Engineer: A phenylalanine sits among helices at this site on our target, an ANTAR domain-containing protein from Marinobacter.

Target sequence: MEIKTFEDLIDWVRDTHTELAQSMKRSAEHSTNEQASALLQYLSEHEHELVRITEEFERQADAKALKTRLYDYMEHKPVKVAGSSDTHFASLSFDDICREVFAFHDQVVELYDSLGSKAEIPEAKELVDSLRKMEENEAMRLARQISNSQDI

Starting minibinder: MSFEEELEEIIREYRRIYRKYGIENKDLIEEIEYILRNALRKVNMNALINLEYLNKMAVRYIKEPEEALREFKEALEKYEKLLEKKRREERERQ

Computed backbone of the complex, before any changes:
């Protein structure tokens, strides 16, 4: 287990967004459903955006925040949704792709919420609260964009 | 009742739920209402899974999340029927 600090957890989240982006891109290339393929292409780019944003938060973060230790509540790991197959999403329906992506975003929000509620260092609380809000806002934006896609 | 009148009833139900449970996230409220209006105009069935998710977001931090979510689910079921009705009528016109 290599998750010992806030930085380690944030790195894990960033890496998971990267893995999702790659799996979604490859899945889009293998999907036989045109709407699902278009959704996966959009989702891949959205996950890459989250990687860039997460890296920016880390780059600008106070070192005290990043070095804050995780205690006790790290016995549970987030559910890993990417990397089980290069083309995992290729066989999923439009709705099931959405459910999995939203479930992952919920898990990330819950992780940041948990860190924020227990953070005793103001800089650490500020960092994870900002990351939580960013994930929530991006999930809202994702829902809007998916809702704006044309339906056949 | 016109599609617009049925939509406004559903929006009023959403607003009633916001008041009842103290839901004050303005950005989320505006996003839900935008999607309800836009998806009906476009007859976009993809909106249903997204509204389900946004309803979950709306109740995340309130005192009675399960009760509020049940009321949102009822409103969303009415909205689903409204979308299906409009989709059916547009298919008949084409």
């Amino acid at each position: 287990m290599e998750i010992k600090t806030f930085e380690d957890l944030i790195d894990w989240v960033r890496d998971t967004h990267t893995e999702l982006a790659q799996s979604m891109k490859r899945s889009a290339e293998h999907s036989t459903n045109e709407q699902a393929s278009a959704l996966l292409q959009y989702l891949s780019e959205h996950e890459h955006e989250l990687v860039r944003i997460t890296e920016e938060f880390e780059r600008q973060a106070d070192a005290k925040a990043l070095k804050t230790r995780l205690y006790d509540y790290m016995e549970h790991k987030p559910v890993k949704v990417a990397g089980s197959s290069d083309t995992h999403f290729a066989s999923l329906s439009f709705d099931d792709i959405c459910r999995e992506v939203f479930a992952f975003h919920d898990q990330v929000v819950e992780l940041y919420d948990s860190l924020g509620s227990k953070a005793e260092i103001p800089e650490a609380k500020e960092l994870v609260d900002s990351l939580r809000k960013m994930e929530e806002n991006e999930a809202m934006r994702l829902a809007r964009q998916i809702s704006n896609s044309q339906d056949i | 009742m016109s599609f617009e009148e049925e939509l406004e009833e559903i929006i009023r139900e959403y607003r009633r739920i916001y008041r009842k449970y103290g839901i004050e996230n303005k950005d989320l409220i505006e996003e839900i209402e935008y999607i309800l209006r836009n998806a009906l105009r476009k007859v976009n069935m993809n909106a249903l899974i997204n509204l389900e998710y946004l309803n979950k977001m709306a109740v995340r931090y309130i005192k009675e999340p399960e009760e509020a979510l049940r009321e949102f689910k009822e409103a969303l079921e009415k909205y689903e029927k409204l979308l299906e009705k409009k989709r059916r009528e547009e298919r008949e016109r084409q």

Analyst: Every structure and binding effect we discuss is a computed prediction, not an experimental measurement.

Engineer: Binder Asn46 touches target Phe94 and hydrogen-bonds to Ser149, while binder Tyr53 lies against target Phe102 and Ala139 and bonds to Asp106. Sort Asn46 to Arg with Tyr53 to Phe: stronger, weaker or no change?

Analyst: No real change is predicted, so we keep the starting design. Arg46 trades target Ser149 for Gln35, and Phe53 lacks the hydroxyl that bonds to Asp106. Gains and losses may cancel.

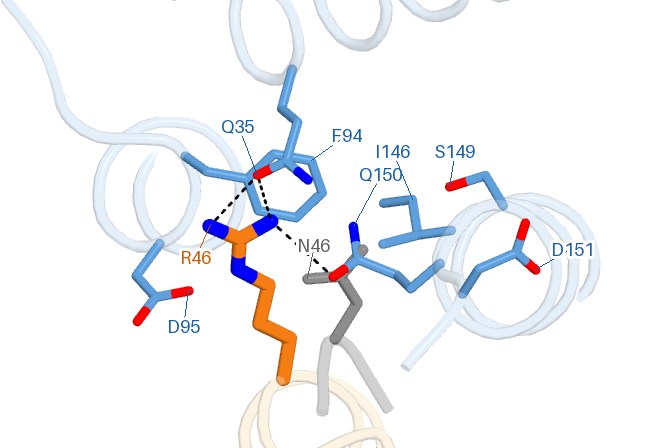
Asn46 to Arg, with the old side chain gray, the new one orange, and target residues including Gln35, Phe94 and Ser149 blue. The close-ups each come from a single predicted structure, whose polar contacts are dashed; the text follows the consensus of the predictions, so the two can differ.

Engineer: Binder Glu31 forms a salt bridge with target Arg144, and binder Lys42 grazes target Asn148. Is binding better or worse with Glu31 to Gly and Lys42 to Tyr?

Analyst: Far worse, most likely, with no reliable placement on the target. Glycine removes the charge pair and may loosen the helix, though the tyrosine could contribute.

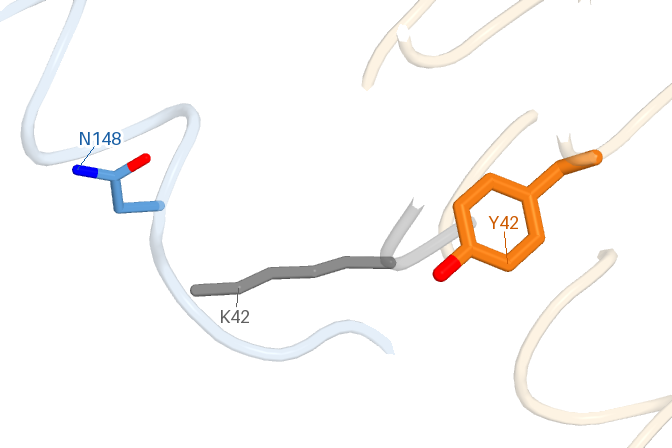
Lys42 to Tyr near target Asn148, overlaid on the earlier pose.

Engineer: Binder Asn50 touches target Phe102 and Ile146 and hydrogen-bonds to Ser147 and the Ala143 backbone. Binder Leu54 rests on target Met140 and Ala143. What are Asn50 to Leu and Leu54 to His likely to do?

Analyst: Likely diminish binding sharply. No dependable complex emerges. Polar histidine may suit that greasy patch poorly, but this pair cannot separate the causes.

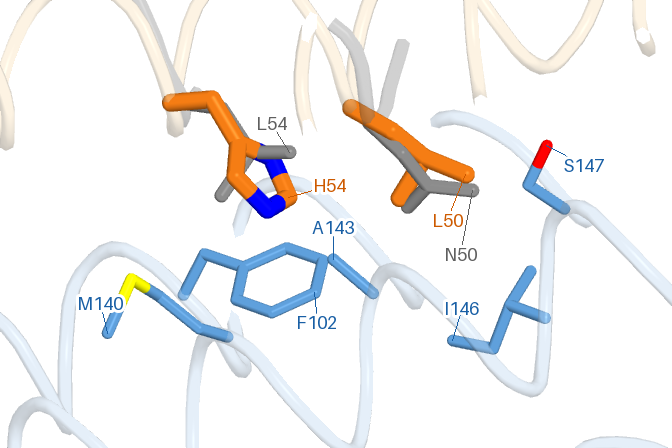
Asn50 to Leu and Leu54 to His, with target Phe102, Met140 and Ala143.

Engineer: Now Asn50 to Leu comes with Ala47 to Thr, whose alanine just brushes target Ser147. Stronger, weaker or unchanged?

Analyst: Much stronger in the prediction, making this the current lead. Leu50 nestles against target Phe102, Ala143, Ile146 and Ser147, while Thr47 makes little contact. Hydrophobic packing plausibly helps, and histidine now looks the likelier culprit in the previous design.

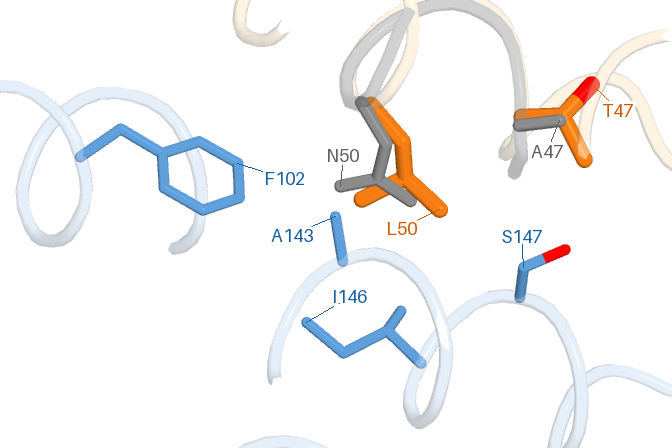
Asn50 to Leu and Ala47 to Thr, with target Phe102, Ala143, Ile146 and Ser147.

Engineer: Binder Asp27 skims target Met140, and binder Ile49 sits against target Asp95, Cys98 and Arg99. Better or worse with Asp27 to Ile and Ile49 to Trp?

Analyst: Much worse, most likely, and the binder has no trustworthy docked position. Tryptophan may be too large to fit against that target helix, although the other substitution cannot be cleared.

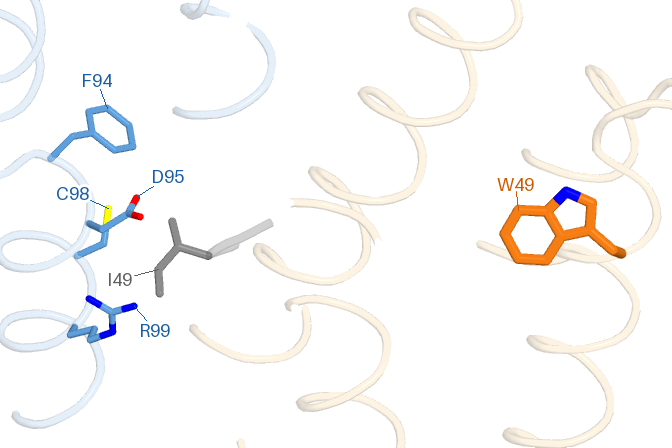
Ile49 to Trp, overlaid on the earlier pose near target Asp95, Cys98 and Arg99.

Engineer: Binder loop residue Asn44 touches target Gln150. Binder Arg60 touches target Val109 and forms salt bridges with Asp106 and Glu136. What should Asn44 to Tyr and Arg60 to Phe do?

Analyst: Likely weaken binding greatly. Tyr44 meets target Ser147, Gln150 and Asp151, and Phe60 meets Val109, Glu110 and Asp113. The salt bridges are gone, and an uncharged ring probably suits this acidic patch badly.

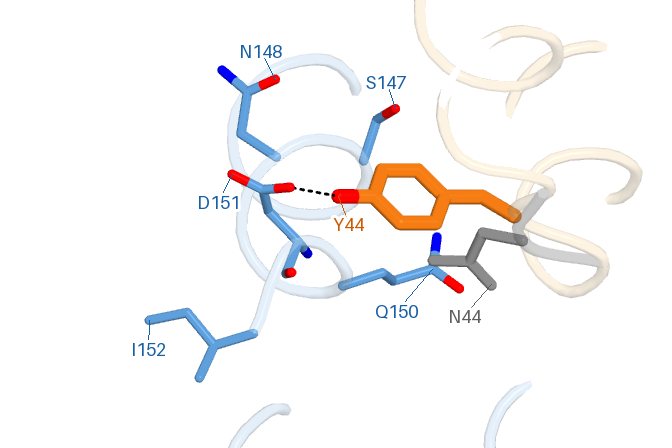
Asn44 to Tyr, with target Ser147, Gln150 and Asp151.

Engineer: Binder Leu7 and Glu92, in the first and last helices, make no lasting target contact. Which bin for Leu7 to Phe with Glu92 to Arg: stronger, weaker or unchanged?

Analyst: Predicted about unchanged, so the current lead stays. Neither new side chain engages the target, which probably explains it.

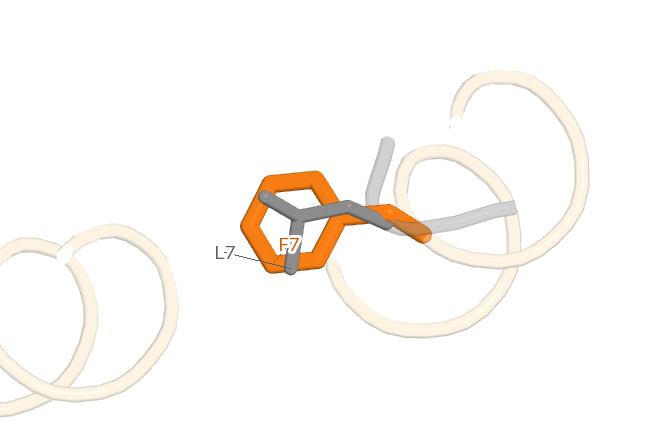
Leu7 to Phe, with no target residue near enough to draw.

Engineer: Binder Asn46 touches target Phe94, and binder Leu50 occupies the patch beside target Phe102. Does binding get better or worse with Asn46 to Arg and Leu50 to Ser?

Analyst: Better, most likely, and both carry forward. Arg46 hydrogen-bonds to target Gln35 and the Gln150 backbone while touching Phe94 and Asp151. Ser50 bonds to the target backbone at Ala143 and Ser147. These bonds may outweigh leucine's lost packing, but neither substitution earns sole credit.

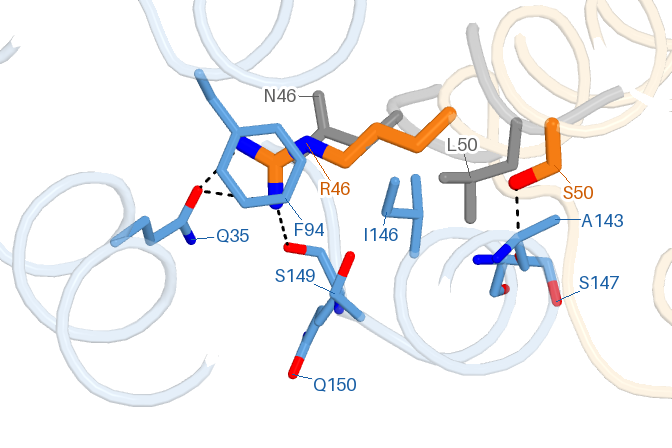
Asn46 to Arg and Leu50 to Ser, with target Gln35, Phe94, Ala143 and Ser147.

Engineer: Binder Asn44 now bonds to the target backbone at Ser147 and Ser149, and binder Thr47 touches Ser147. What's the likely effect of Asn44 to Lys with Thr47 to Ala?

Analyst: Likely enhanced binding, and this becomes the current lead. Lys44 bonds to target Gln150 and the Asn148 backbone, Ala47 still touches Ser147, and binder Met45 gains contact with target Asp151. Lysine's reach may suit the target's tail.

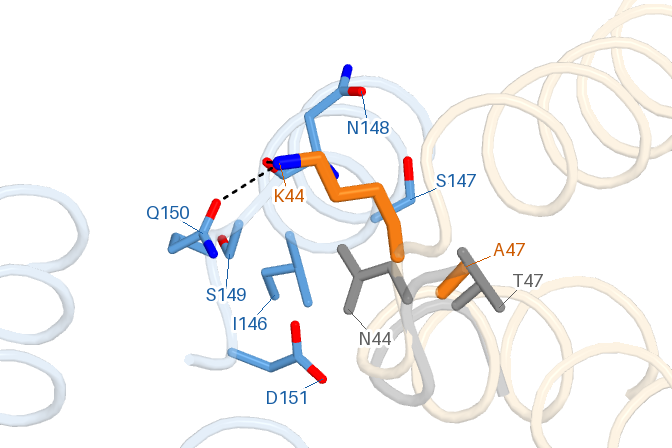
Asn44 to Lys and Thr47 to Ala, with target Ser147, Asn148 and Gln150.

Engineer: Binder Ser50 has its bonds to the target backbone, and binder Tyr61 bonds to target Arg132 and Glu136. Sort Ser50 to Glu with Tyr61 to Arg: stronger, weaker or unchanged?

Analyst: Far weaker, as modelled. Glu50 lies against target Phe102, Ala143 and Ile146, where burying a charge is probably costly. Arg61 pairs with target Asp113 but approaches the like charge of Arg132. Binder Lys44 also loses its contacts.

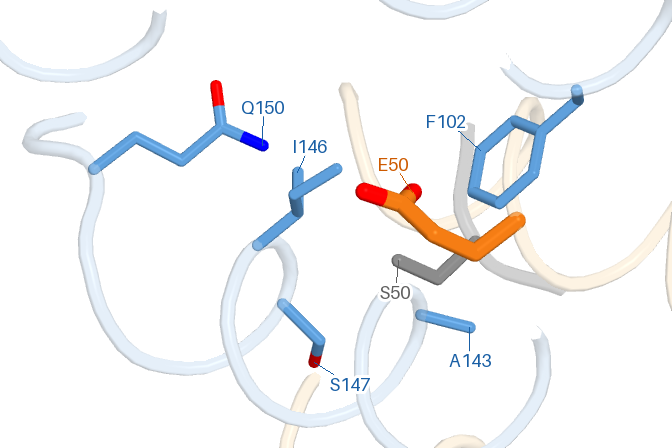
Ser50 to Glu, with target Phe102, Ala143 and Ile146.

Engineer: Binder Lys44 holds target Asn148 and Gln150, and binder Arg46 reaches target Gln35, Phe94 and the tail. Better or worse with Lys44 to Asp and Arg46 to Asn?

Analyst: Most likely neither, so the current lead stands. Both new residues bond to target Ser149, and binder Lys42 gains a salt bridge with target Asp151. One polar network seems to replace another.

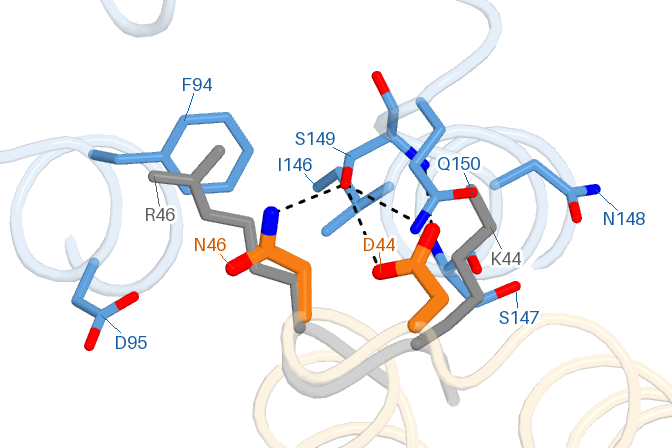
Lys44 to Asp and Arg46 to Asn, with target Phe94, Asn148 and Ser149.

Engineer: Binder Glu31 and Lys56 form salt bridges with target Arg144 and Asp106, respectively. What are Glu31 to Lys and Lys56 to Ala likely to do?

Analyst: Likely diminish binding severely, leaving no credible complex. Lys31 would face a positive arginine, and alanine cannot pair with aspartate. Either could be responsible.

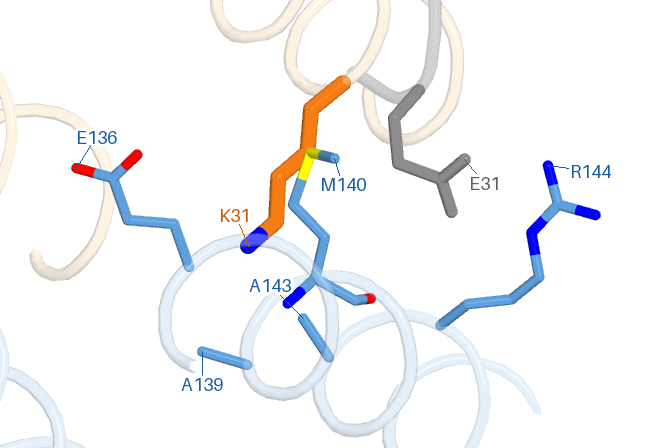
Glu31 to Lys, overlaid on the earlier pose near target Met140 and Arg144.

Engineer: Back to binder Lys44 and Arg46, along the target's tail. Is Lys44 to Ser with Arg46 to Asn stronger, weaker or unchanged?

Analyst: Essentially unchanged by prediction, and not adopted. Ser44 bonds to the target's Ser147 backbone, while Asn46 bonds to Ser149 and touches Phe94 and Ile146. This region apparently accepts several polar arrangements.

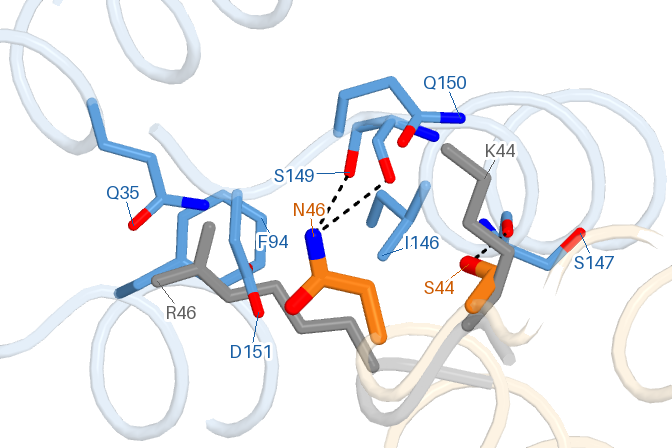
Lys44 to Ser and Arg46 to Asn, with target Phe94, Ser147 and Ser149.

Engineer: Binder Leu28 leans on target Met140, and binder Arg46 still links target Gln35 with the tail. Better or worse with Leu28 to Asn and Arg46 to Ser?

Analyst: Far worse, most likely, with no reliable structure to inspect. Since arginine can be replaced in other designs, I suspect lost hydrophobic cover on Met140, though serine may also be too short.

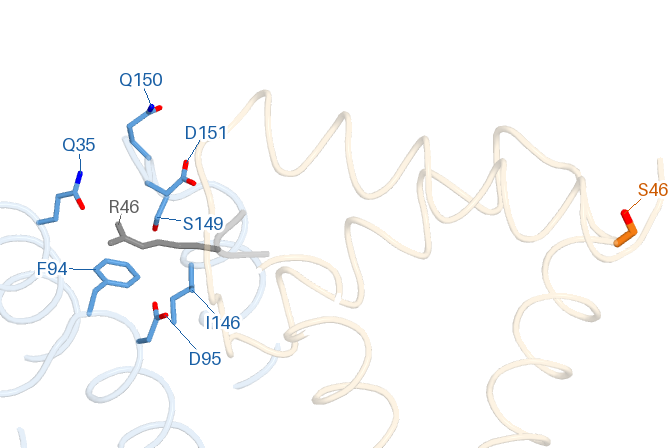
Arg46 to Ser, overlaid on the earlier pose near target Gln35, Phe94 and Gln150.

Engineer: Binder Ala47 touches target Ser147, and binder Tyr53 spans target Phe102, Asp106 and Ala139. What should Ala47 to Thr and Tyr53 to Val do?

Analyst: Likely reduce binding. Thr47 adds a hydrogen bond to Ser147, but Val53 reaches only Phe102. An earlier lead accommodates that threonine, so losing the ring is the likelier cause.

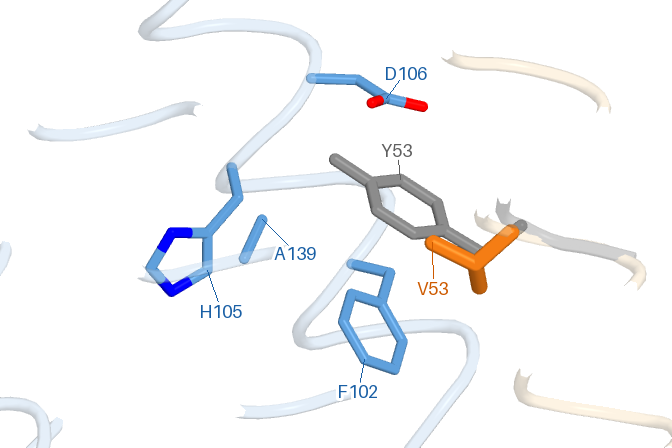
Tyr53 to Val, with target Phe102, Asp106 and Ala139.

Engineer: Which design comes out best overall?

Analyst: The one carrying Asn44 to Lys, Asn46 to Arg and Asn50 to Ser. It is predicted to bind far better than the start, with a confidently modelled interface.

Final sequence: MSFEEELEEIIREYRRIYRKYGIENKDLIEEIEYILRNALRKVKMRALISLEYLNKMAVRYIKEPEEALREFKEALEKYEKLLEKKRREERERQ

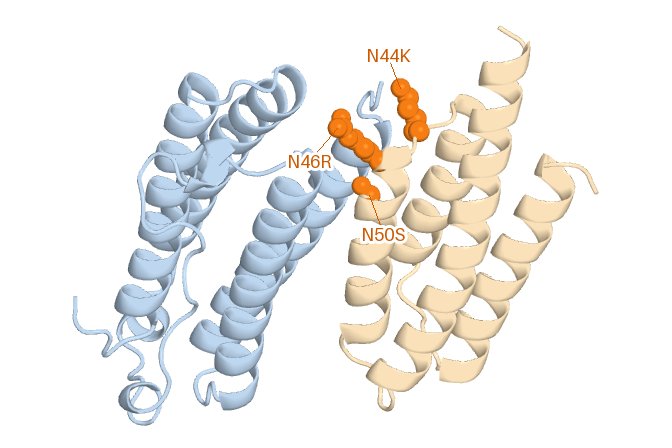
The final complex, with the target pale blue, the binder pale orange and side chains that differ from the start as orange spheres.

Engineer: What does this target want from a binder?

Analyst: Substitutions come in pairs here, so individual roles are inferred. The predictions favor hydrophobic binder residues Leu28, Leu54 and Met57 around target Met140, with Ile49 and an aromatic ring at binder position 53 against target Phe102. They favor matched charges too: binder Glu31 opposite target Arg144, and binder Lys56 and Arg60 at the target's Asp106 and Glu136 patch.

Binder position 50 does well uncharged, either packing as leucine or bonding to backbone as serine. Positions 44 and 46 suit polar side chains that reach the target's tail. The predictions discourage broken salt bridges, polar replacements at binder positions 28 and 54, extra bulk at 49, a negative charge at 50 and loss of the ring at 53.